Student: The target is a bacterial glycosyltransferase 2-like domain-containing protein.

Target sequence: MTRLSIITAVHNQLEMNRWFVEHLQRCTRLPSELIIIDNASTDGSAEFFESVGAKVIRNAQNFSYPYTQNQGIAAAQGDWLAFLNNDIVVPPAWDSRLIANAELHGLDALTVCGIERIETPEATHALRRRWKRASLPVRFFGAKQPWLGLSHRWMYGDWERFCRERAEQFEGLVIEGYVGNSVLMNRRAIDRIGLWDERIQAADADLFLRAKKRAVEVGDIRPLHIALDVFVHHYIRVTLRSRPPAFADATRLIPIDRKWSAAELARLSADAS

Starting minibinder: MRAEEFFEMWMRQFIKFAREYLRDDDDDDDSEDEEEDERFLREHLKDFREVMEEMYGFDDDEEDLDDFF

Modelled complex:
């Protein structure tokens, strides 16, 4: 019985997609389905995902993040929905640990931690400086598995040991906030705050604000939290490829500050340190 | 071009790229970072060479990587 639906949008990046799946298959513990929204890849990515058993939805053009994630929701059968970037490496038991955190803290939506944000700003800064150095092979040679692997090894050494040590140190600890490369929600969250807003490409920020607003004004959901014991590596901006195609739905997109006033952004984001 | 010359060319290009990329930081203090960056590169260059040799079929002979710095 499928417990988890993993939803990922892709546009090309075949070698990164192989790296992503390699760790996903090794590290996922729950009965799960992989749903891929293929945004008009031309490098064999859609065929690759089909070959590893994913449900692939092929778009003829490149669509925005919230649009593609809602396509994934419509196809999903799991009780839990994980919205994962394709340019990440997940740790062992990421899925069961996230769900354990959700149950422990009464959360309906939460995220991982990673180089975008861990326990303190100082620790986050140090980790980002290390990634700047560790990413050199991938930045110079491109996102091919030997270079993806080398950069990952330069960053963490023994990845499984790194993950185990973090999981032990931060077991069950959460902080209010979000890291958008990996978001976990249950269906109750969707019932309370709705689907991804297809007007907002900054979808992780919008989701946080919607959940926070609902928490403050109604109180039937908690704000998004970061699970400090689930560290995901995100290959932030390491490809040297050309500019991505414009979104086919670009005319429907609005800046997040057209939806949320500066005062609302400040008020609702104040506790997400 | 011989494999050895090809490897040497790539190593020099990589080091040049690394120095430029690491210096192109929005942060403040480049001088302290630069020394730390150079040490990082020296400590990890052997791993980088091993991947290059595997990918491009260079025969591994002991070569003084310090010559690139």

Tutor: Every structure and binding outcome here is a prediction, with no measurement behind it.

Student: What happens with glutamate in place of the binder's Asp28, glycine in place of Asp29 and leucine in place of Met52?

Tutor: The variant ranks better and becomes the parent sequence. Leu52, in the second helix, covers the target's Phe141 and Trp147 as methionine did. In the loop, Glu28 newly grazes the target's His125, while position 29 stays uninvolved. These small shifts don't explain the gain.

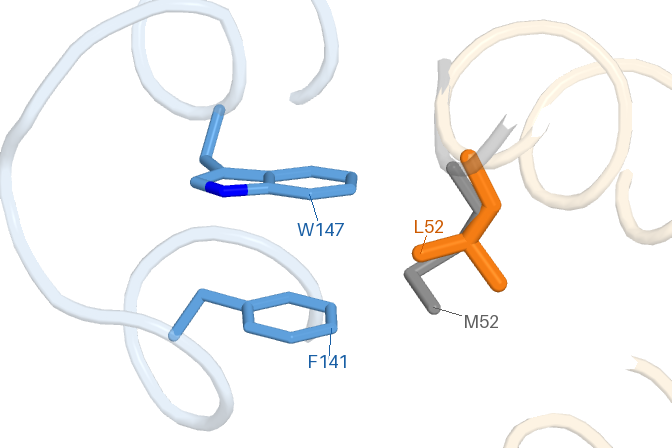
Leucine in place of Met52 beside Phe141 and Trp147, with the old side chain gray, the new one orange and target residues blue. Only one of the repeated predictions is pictured each time, with dashes for its possible hydrogen bonds; the discussion ignores those that don't recur across predictions.

Student: And proline in place of Asp30, with glutamate in place of Asp47?

Tutor: A predicted gain, and both are kept. Asp47 only brushed the target's Leu150, Arg153 and Trp154. Glutamate, one carbon longer, rests against the leucine, forms a salt bridge with the arginine and hydrogen-bonds to the tryptophan. That reach plausibly helps, though Pro30, now skimming the target's Lys132, may contribute.

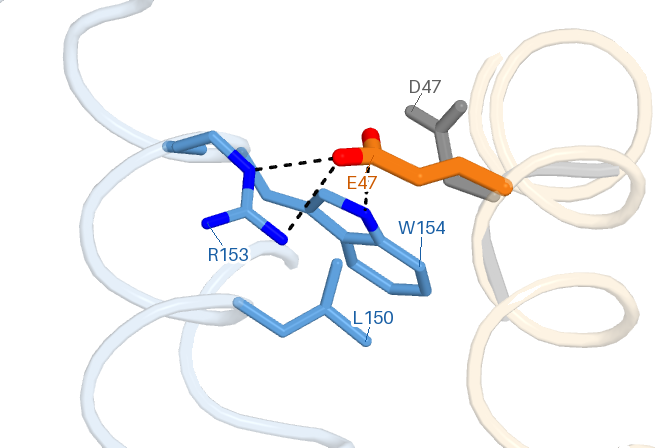
Glutamate in place of Asp47, with the target's Leu150, Arg153 and Trp154.

Student: What about tyrosine in place of Phe17 and leucine in place of His44?

Tutor: Predicted affinity falls sharply, so the parent sequence stays. Tyr17, in the first helix, keeps the target's Leu136, Arg139 and Phe140 as neighbors. Leu44 adds the target's Pro137 and Leu150 to histidine's contact with Trp154, but the binder's Phe14 and Phe48 lose that tryptophan. Leucine may disturb the packing, or tyrosine's hydroxyl may be costly to bury.

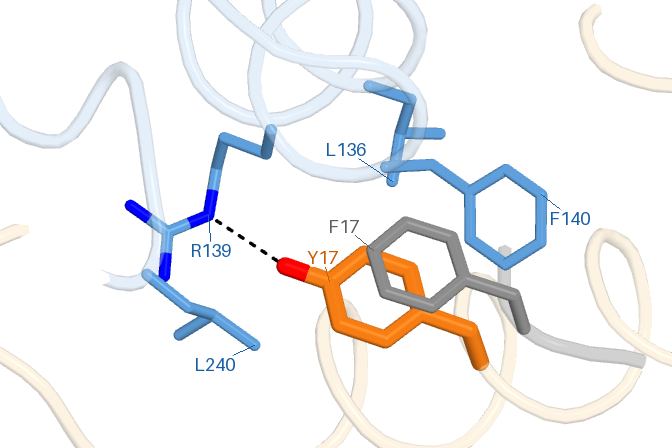
Tyrosine in place of Phe17, with the target's Leu136, Arg139, Phe140 and Leu240.

Student: Suppose we put arginine in place of Asp37 and tyrosine in place of Phe68?

Tutor: That ranks worse and is dropped. Asp37 paired with the target's Arg133; arginine loses that salt bridge, although the binder's Glu32 picks one up. Position 68, in the third helix, has no lasting contact either way, so the charge reversal is the likelier cause.

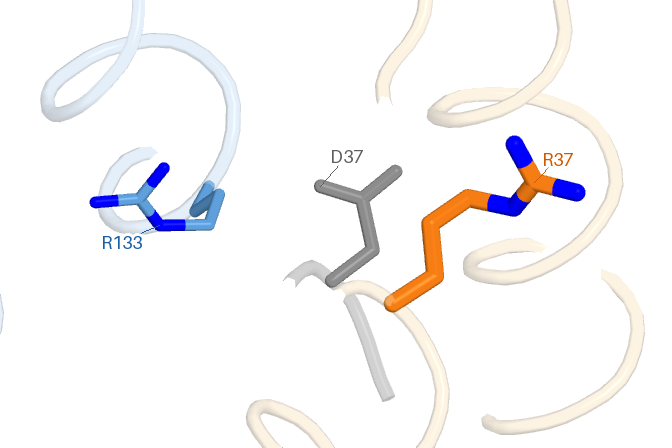
Arginine in place of Asp37, with the target's Arg133.

Student: How does histidine in place of Arg12 fare, with glutamine in place of Met55?

Tutor: This is computed to be favorable, and both edits carry forward. Position 12 makes no regular contact before or after. Gln55 keeps methionine's contact with the target's Pro146 but gives up Trp147. The backbone at binder residues 28 and 29 gains hydrogen bonds to the target's Arg129, though neither edit clearly accounts for that.

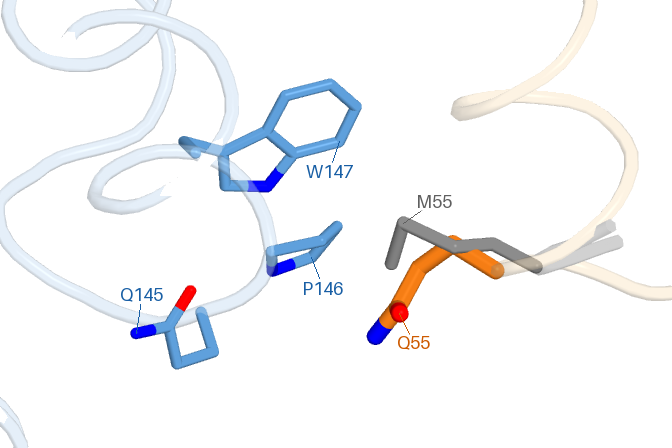
Glutamine in place of Met55, with the target's Gln145, Pro146 and Trp147.

Student: What of phenylalanine in place of Asp24, glutamate in place of Leu41 and tryptophan in place of Phe48?

Tutor: It ranks far worse and is discarded. The complex cannot be placed reliably, so the new contacts are unknown. Previously, Phe48 nestled among the target's Phe141, Trp147 and Trp154, Leu41 lay lightly against Leu136, and Asp24 had a backbone hydrogen bond with Lys132. A larger ring might crowd that hydrophobic patch, and a charge beside it might be costly, but neither is tested alone.

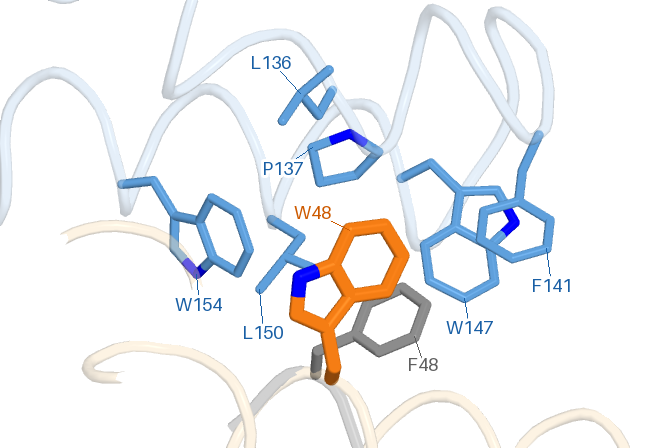
Tryptophan in place of Phe48, with the target's Leu136, Pro137, Phe141, Trp147, Leu150 and Trp154.

Student: And glutamine in place of both Asp27 and His44?

Tutor: A large predicted loss, so neither is kept. Gln27 still lies against the target's Arg237 but lacks aspartate's salt bridge. Gln44 stays on the target's Trp154 and even adds a hydrogen bond. The missing charge could matter, but both replacements of His44 appear in much poorer variants, suggesting its ring suits that spot.

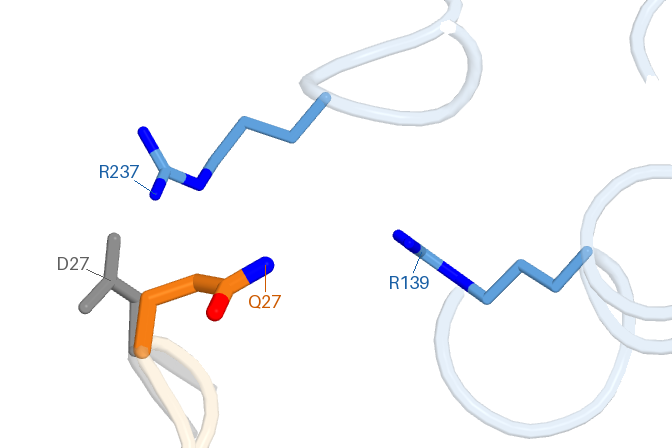
Glutamine in place of Asp27, with the target's Arg139 and Arg237.

Student: What does lysine in place of Ala3 do, alongside asparagine in place of Asp26?

Tutor: The variant is expected to be a stronger binder and takes over as the parent sequence. Neither residue at position 3 engages the target. Asn26 trades a salt bridge with the target's Lys132 for a hydrogen bond, while the binder's Leu22 regains contacts with Lys132 and Leu136, and Asp27 pairs with Arg139. Perhaps this acidic loop settles better with one less charge.

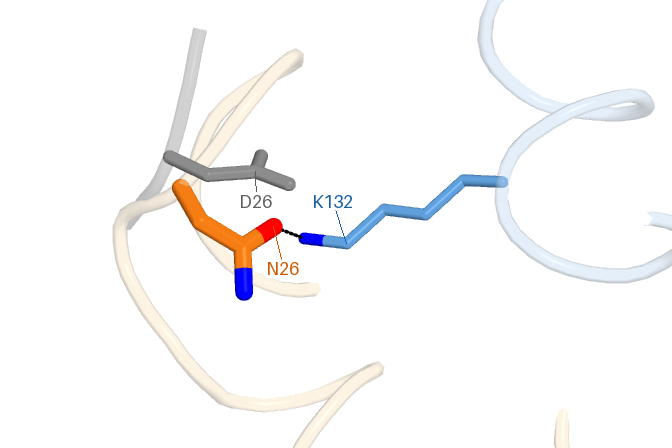
Asparagine in place of Asp26, with the target's Lys132.

Student: Now take threonine in place of Trp10, serine in place of Asp24, alanine in place of Ser31 and proline in place of Asp59.

Tutor: Predicted affinity rises, and all four are adopted. Thr10 hardly reaches the target's Phe140 and Phe141, which tryptophan covered, so that large ring seems dispensable. Ser24 preserves the backbone hydrogen bond with the target's Lys132, position 31 shifts a faint contact from Arg129 to Lys132, and position 59 remains uninvolved. The loop's contacts rearrange, but nothing singles out a cause.

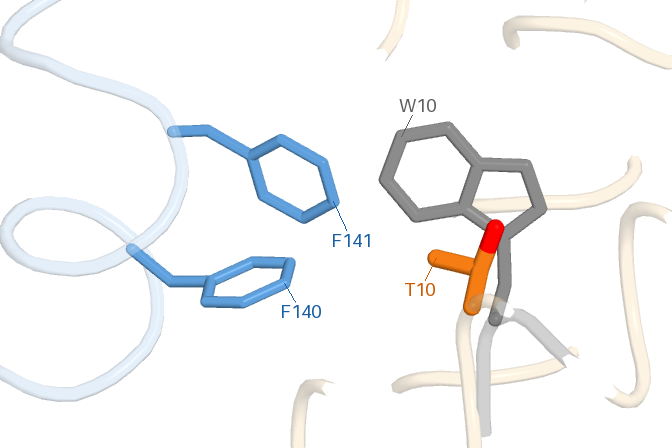
Threonine in place of Trp10, with the target's Phe140 and Phe141.

Student: What about arginine in place of Phe6 and glutamate in place of Gln13?

Tutor: The ranking is about level, so the parent sequence stands. Position 6 doesn't engage the target in either form. Glu13 leans on the target's Phe140 as glutamine did, probably because their shapes are so similar.

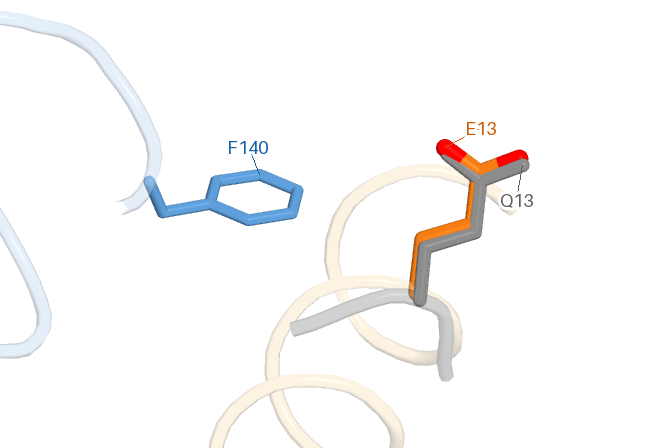
Glutamate in place of Gln13, with the target's Phe140.

Student: And arginine in place of Phe40, with proline in place of Phe68?

Tutor: That is computed to be strongly unfavorable, and it is set aside. Phe40 lay against the target's Arg133 and Trp154; arginine loses the tryptophan and brings a positive charge close to Arg133. Repulsion is a plausible cause, though Pro68 also loses a contact Phe68 had acquired with the target's Phe141, and proline may distort its helix.

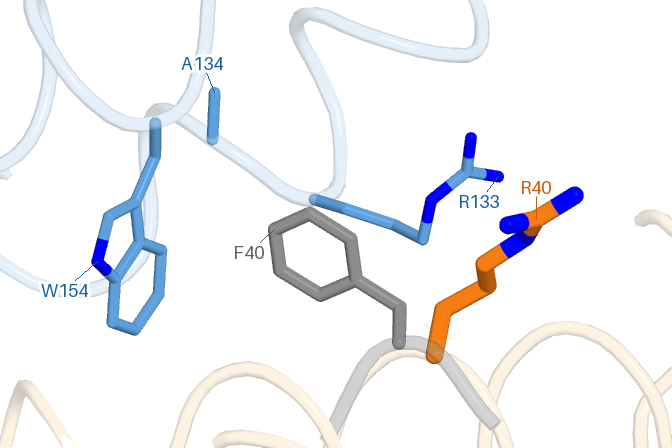
Arginine in place of Phe40, with the target's Arg133, Ala134 and Trp154.

Student: How about alanine in place of Glu35 and glutamate in place of Asp66?

Tutor: Predicted affinity hardly moves, and neither edit is retained. Neither position has a persistent target contact, before or after. The binder's Phe68 slips off the target's Phe141 without evident cost.

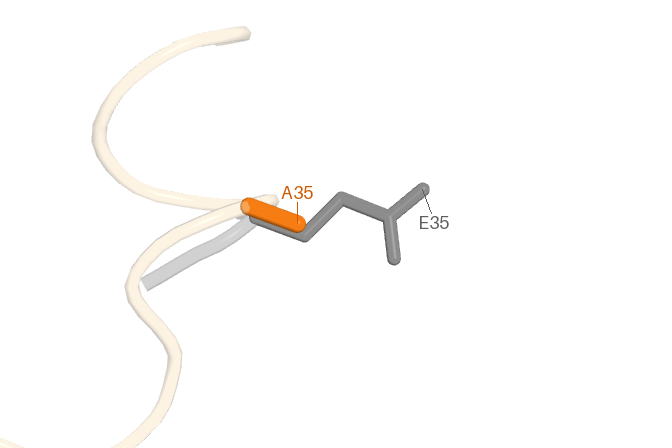
Alanine in place of Glu35, with no target residue near enough to draw.

Student: What comes of aspartate in place of Glu28 and tryptophan in place of Phe40?

Tutor: It ranks much like the parent sequence, which remains. Glu28 had come to bridge the target's Arg139 and Arg237; the shorter aspartate pairs only with Arg139. Trp40 keeps the target's Arg133 and Trp154 and adds Ala134. Either aromatic seems acceptable there, although opposing effects could be cancelling.

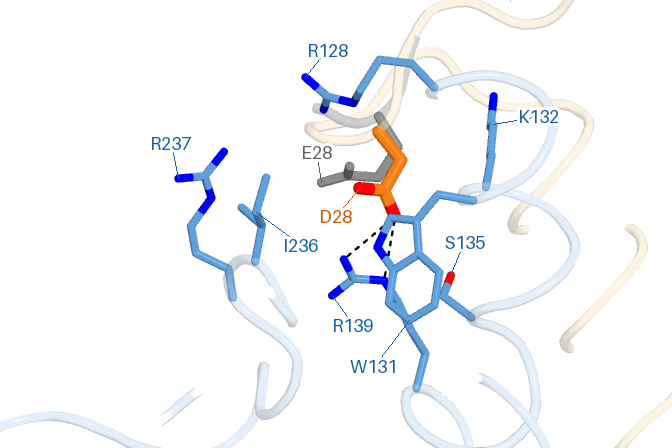
Aspartate in place of Glu28, with the target's Arg128, Trp131, Lys132, Ser135, Arg139, Ile236 and Arg237.

Student: And arginine in place of Phe6, alanine in place of Arg23 and tyrosine in place of Phe68?

Tutor: There is no clear predicted change, so these are left behind. Positions 6 and 23 stay out of the interface, and Tyr68 lets go of the target's Phe141. Tolerance of tyrosine here supports the inference that arginine in place of Asp37 caused the earlier loss.

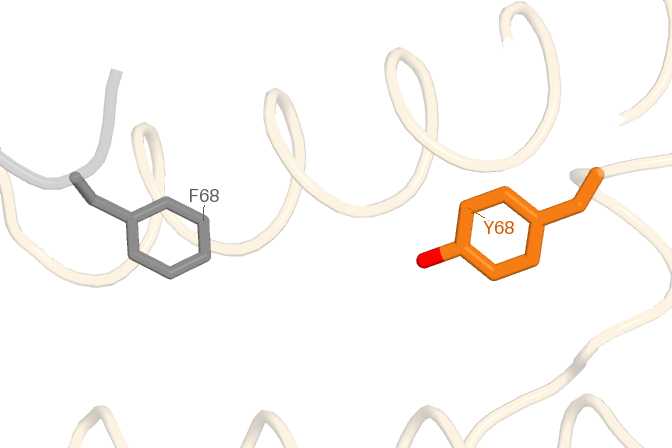
Tyrosine in place of Phe68, with the old binder overlaid on the new pose and no target residue close enough to draw.

Student: What about tyrosine in place of Phe14 and methionine in place of Leu52?

Tutor: The two designs rank about equally, and the parent sequence is kept. Tyr14 holds the target's Leu136 and Phe140 but loses Trp154. Met52 meets the target's Phe141 and Trp147 just as leucine did, suggesting either hydrophobic side chain serves.

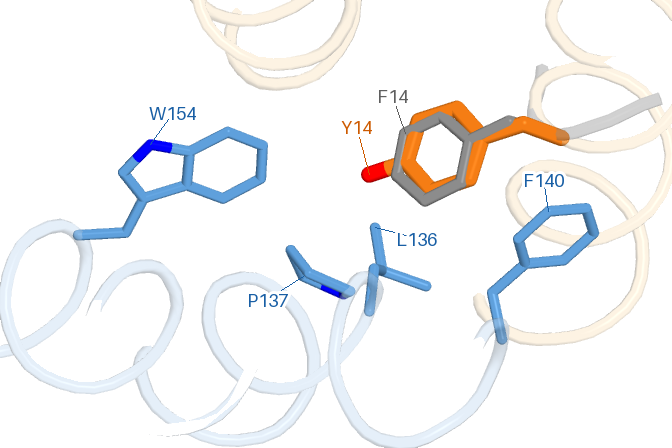
Tyrosine in place of Phe14, with the target's Leu136, Pro137, Phe140 and Trp154.

Student: Which design is best overall?

Tutor: The variant that introduced Thr10, Ser24, Ala31 and Pro59. It ranks far better than the start, with a confidently predicted interface.

Its sequence: MRKEEFFEMTMHQFIKFAREYLRSDNDEGPAEDEEEDERFLREHLKEFREVLEEQYGFPDDEEDLDDFF

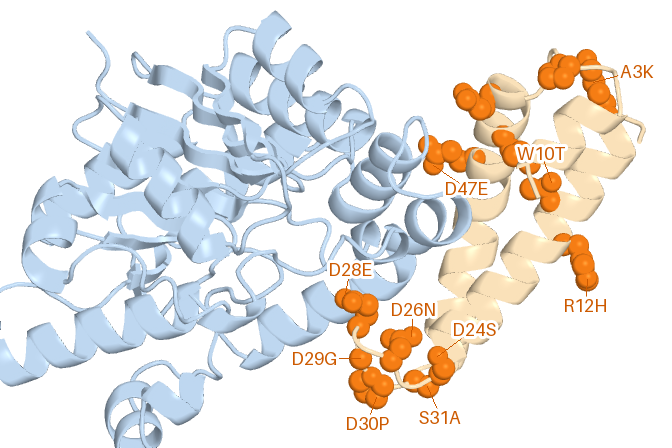
The whole final complex, with the target pale blue, the binder pale orange and side chains that differ from the start as orange spheres.

Student: What does this target want from a binder?

Tutor: The predictions favor a hydrophobic core bordered by well-placed acids, though grouped edits make each position's role an inference. The binder's Phe14, Phe17, Ala18, Tyr21 and Leu22 gather around the target's Leu136 and Phe140. Its Phe48, Val51 and Leu52 cover the patch around the target's Phe141 and Trp147. Beside the target's Trp154, the predictions favor an aromatic at binder position 40 and histidine at 44.

For the charged border, they favor the binder's Glu47 reaching the target's Arg153, Asp37 facing Arg133, and acids at 27 and 28 near Arg139 and Arg237. The loop backbone hydrogen-bonds with the target's Lys132, and binder positions 24 and 26 can go uncharged.

They argue against positive charges facing the target's Arg133 and against replacing the binder's His44. Tyrosine at 17, glutamine at 27, and the combination of Phe24, Glu41 and Trp48 also warrant caution, since each appears only in a variant with a large predicted loss.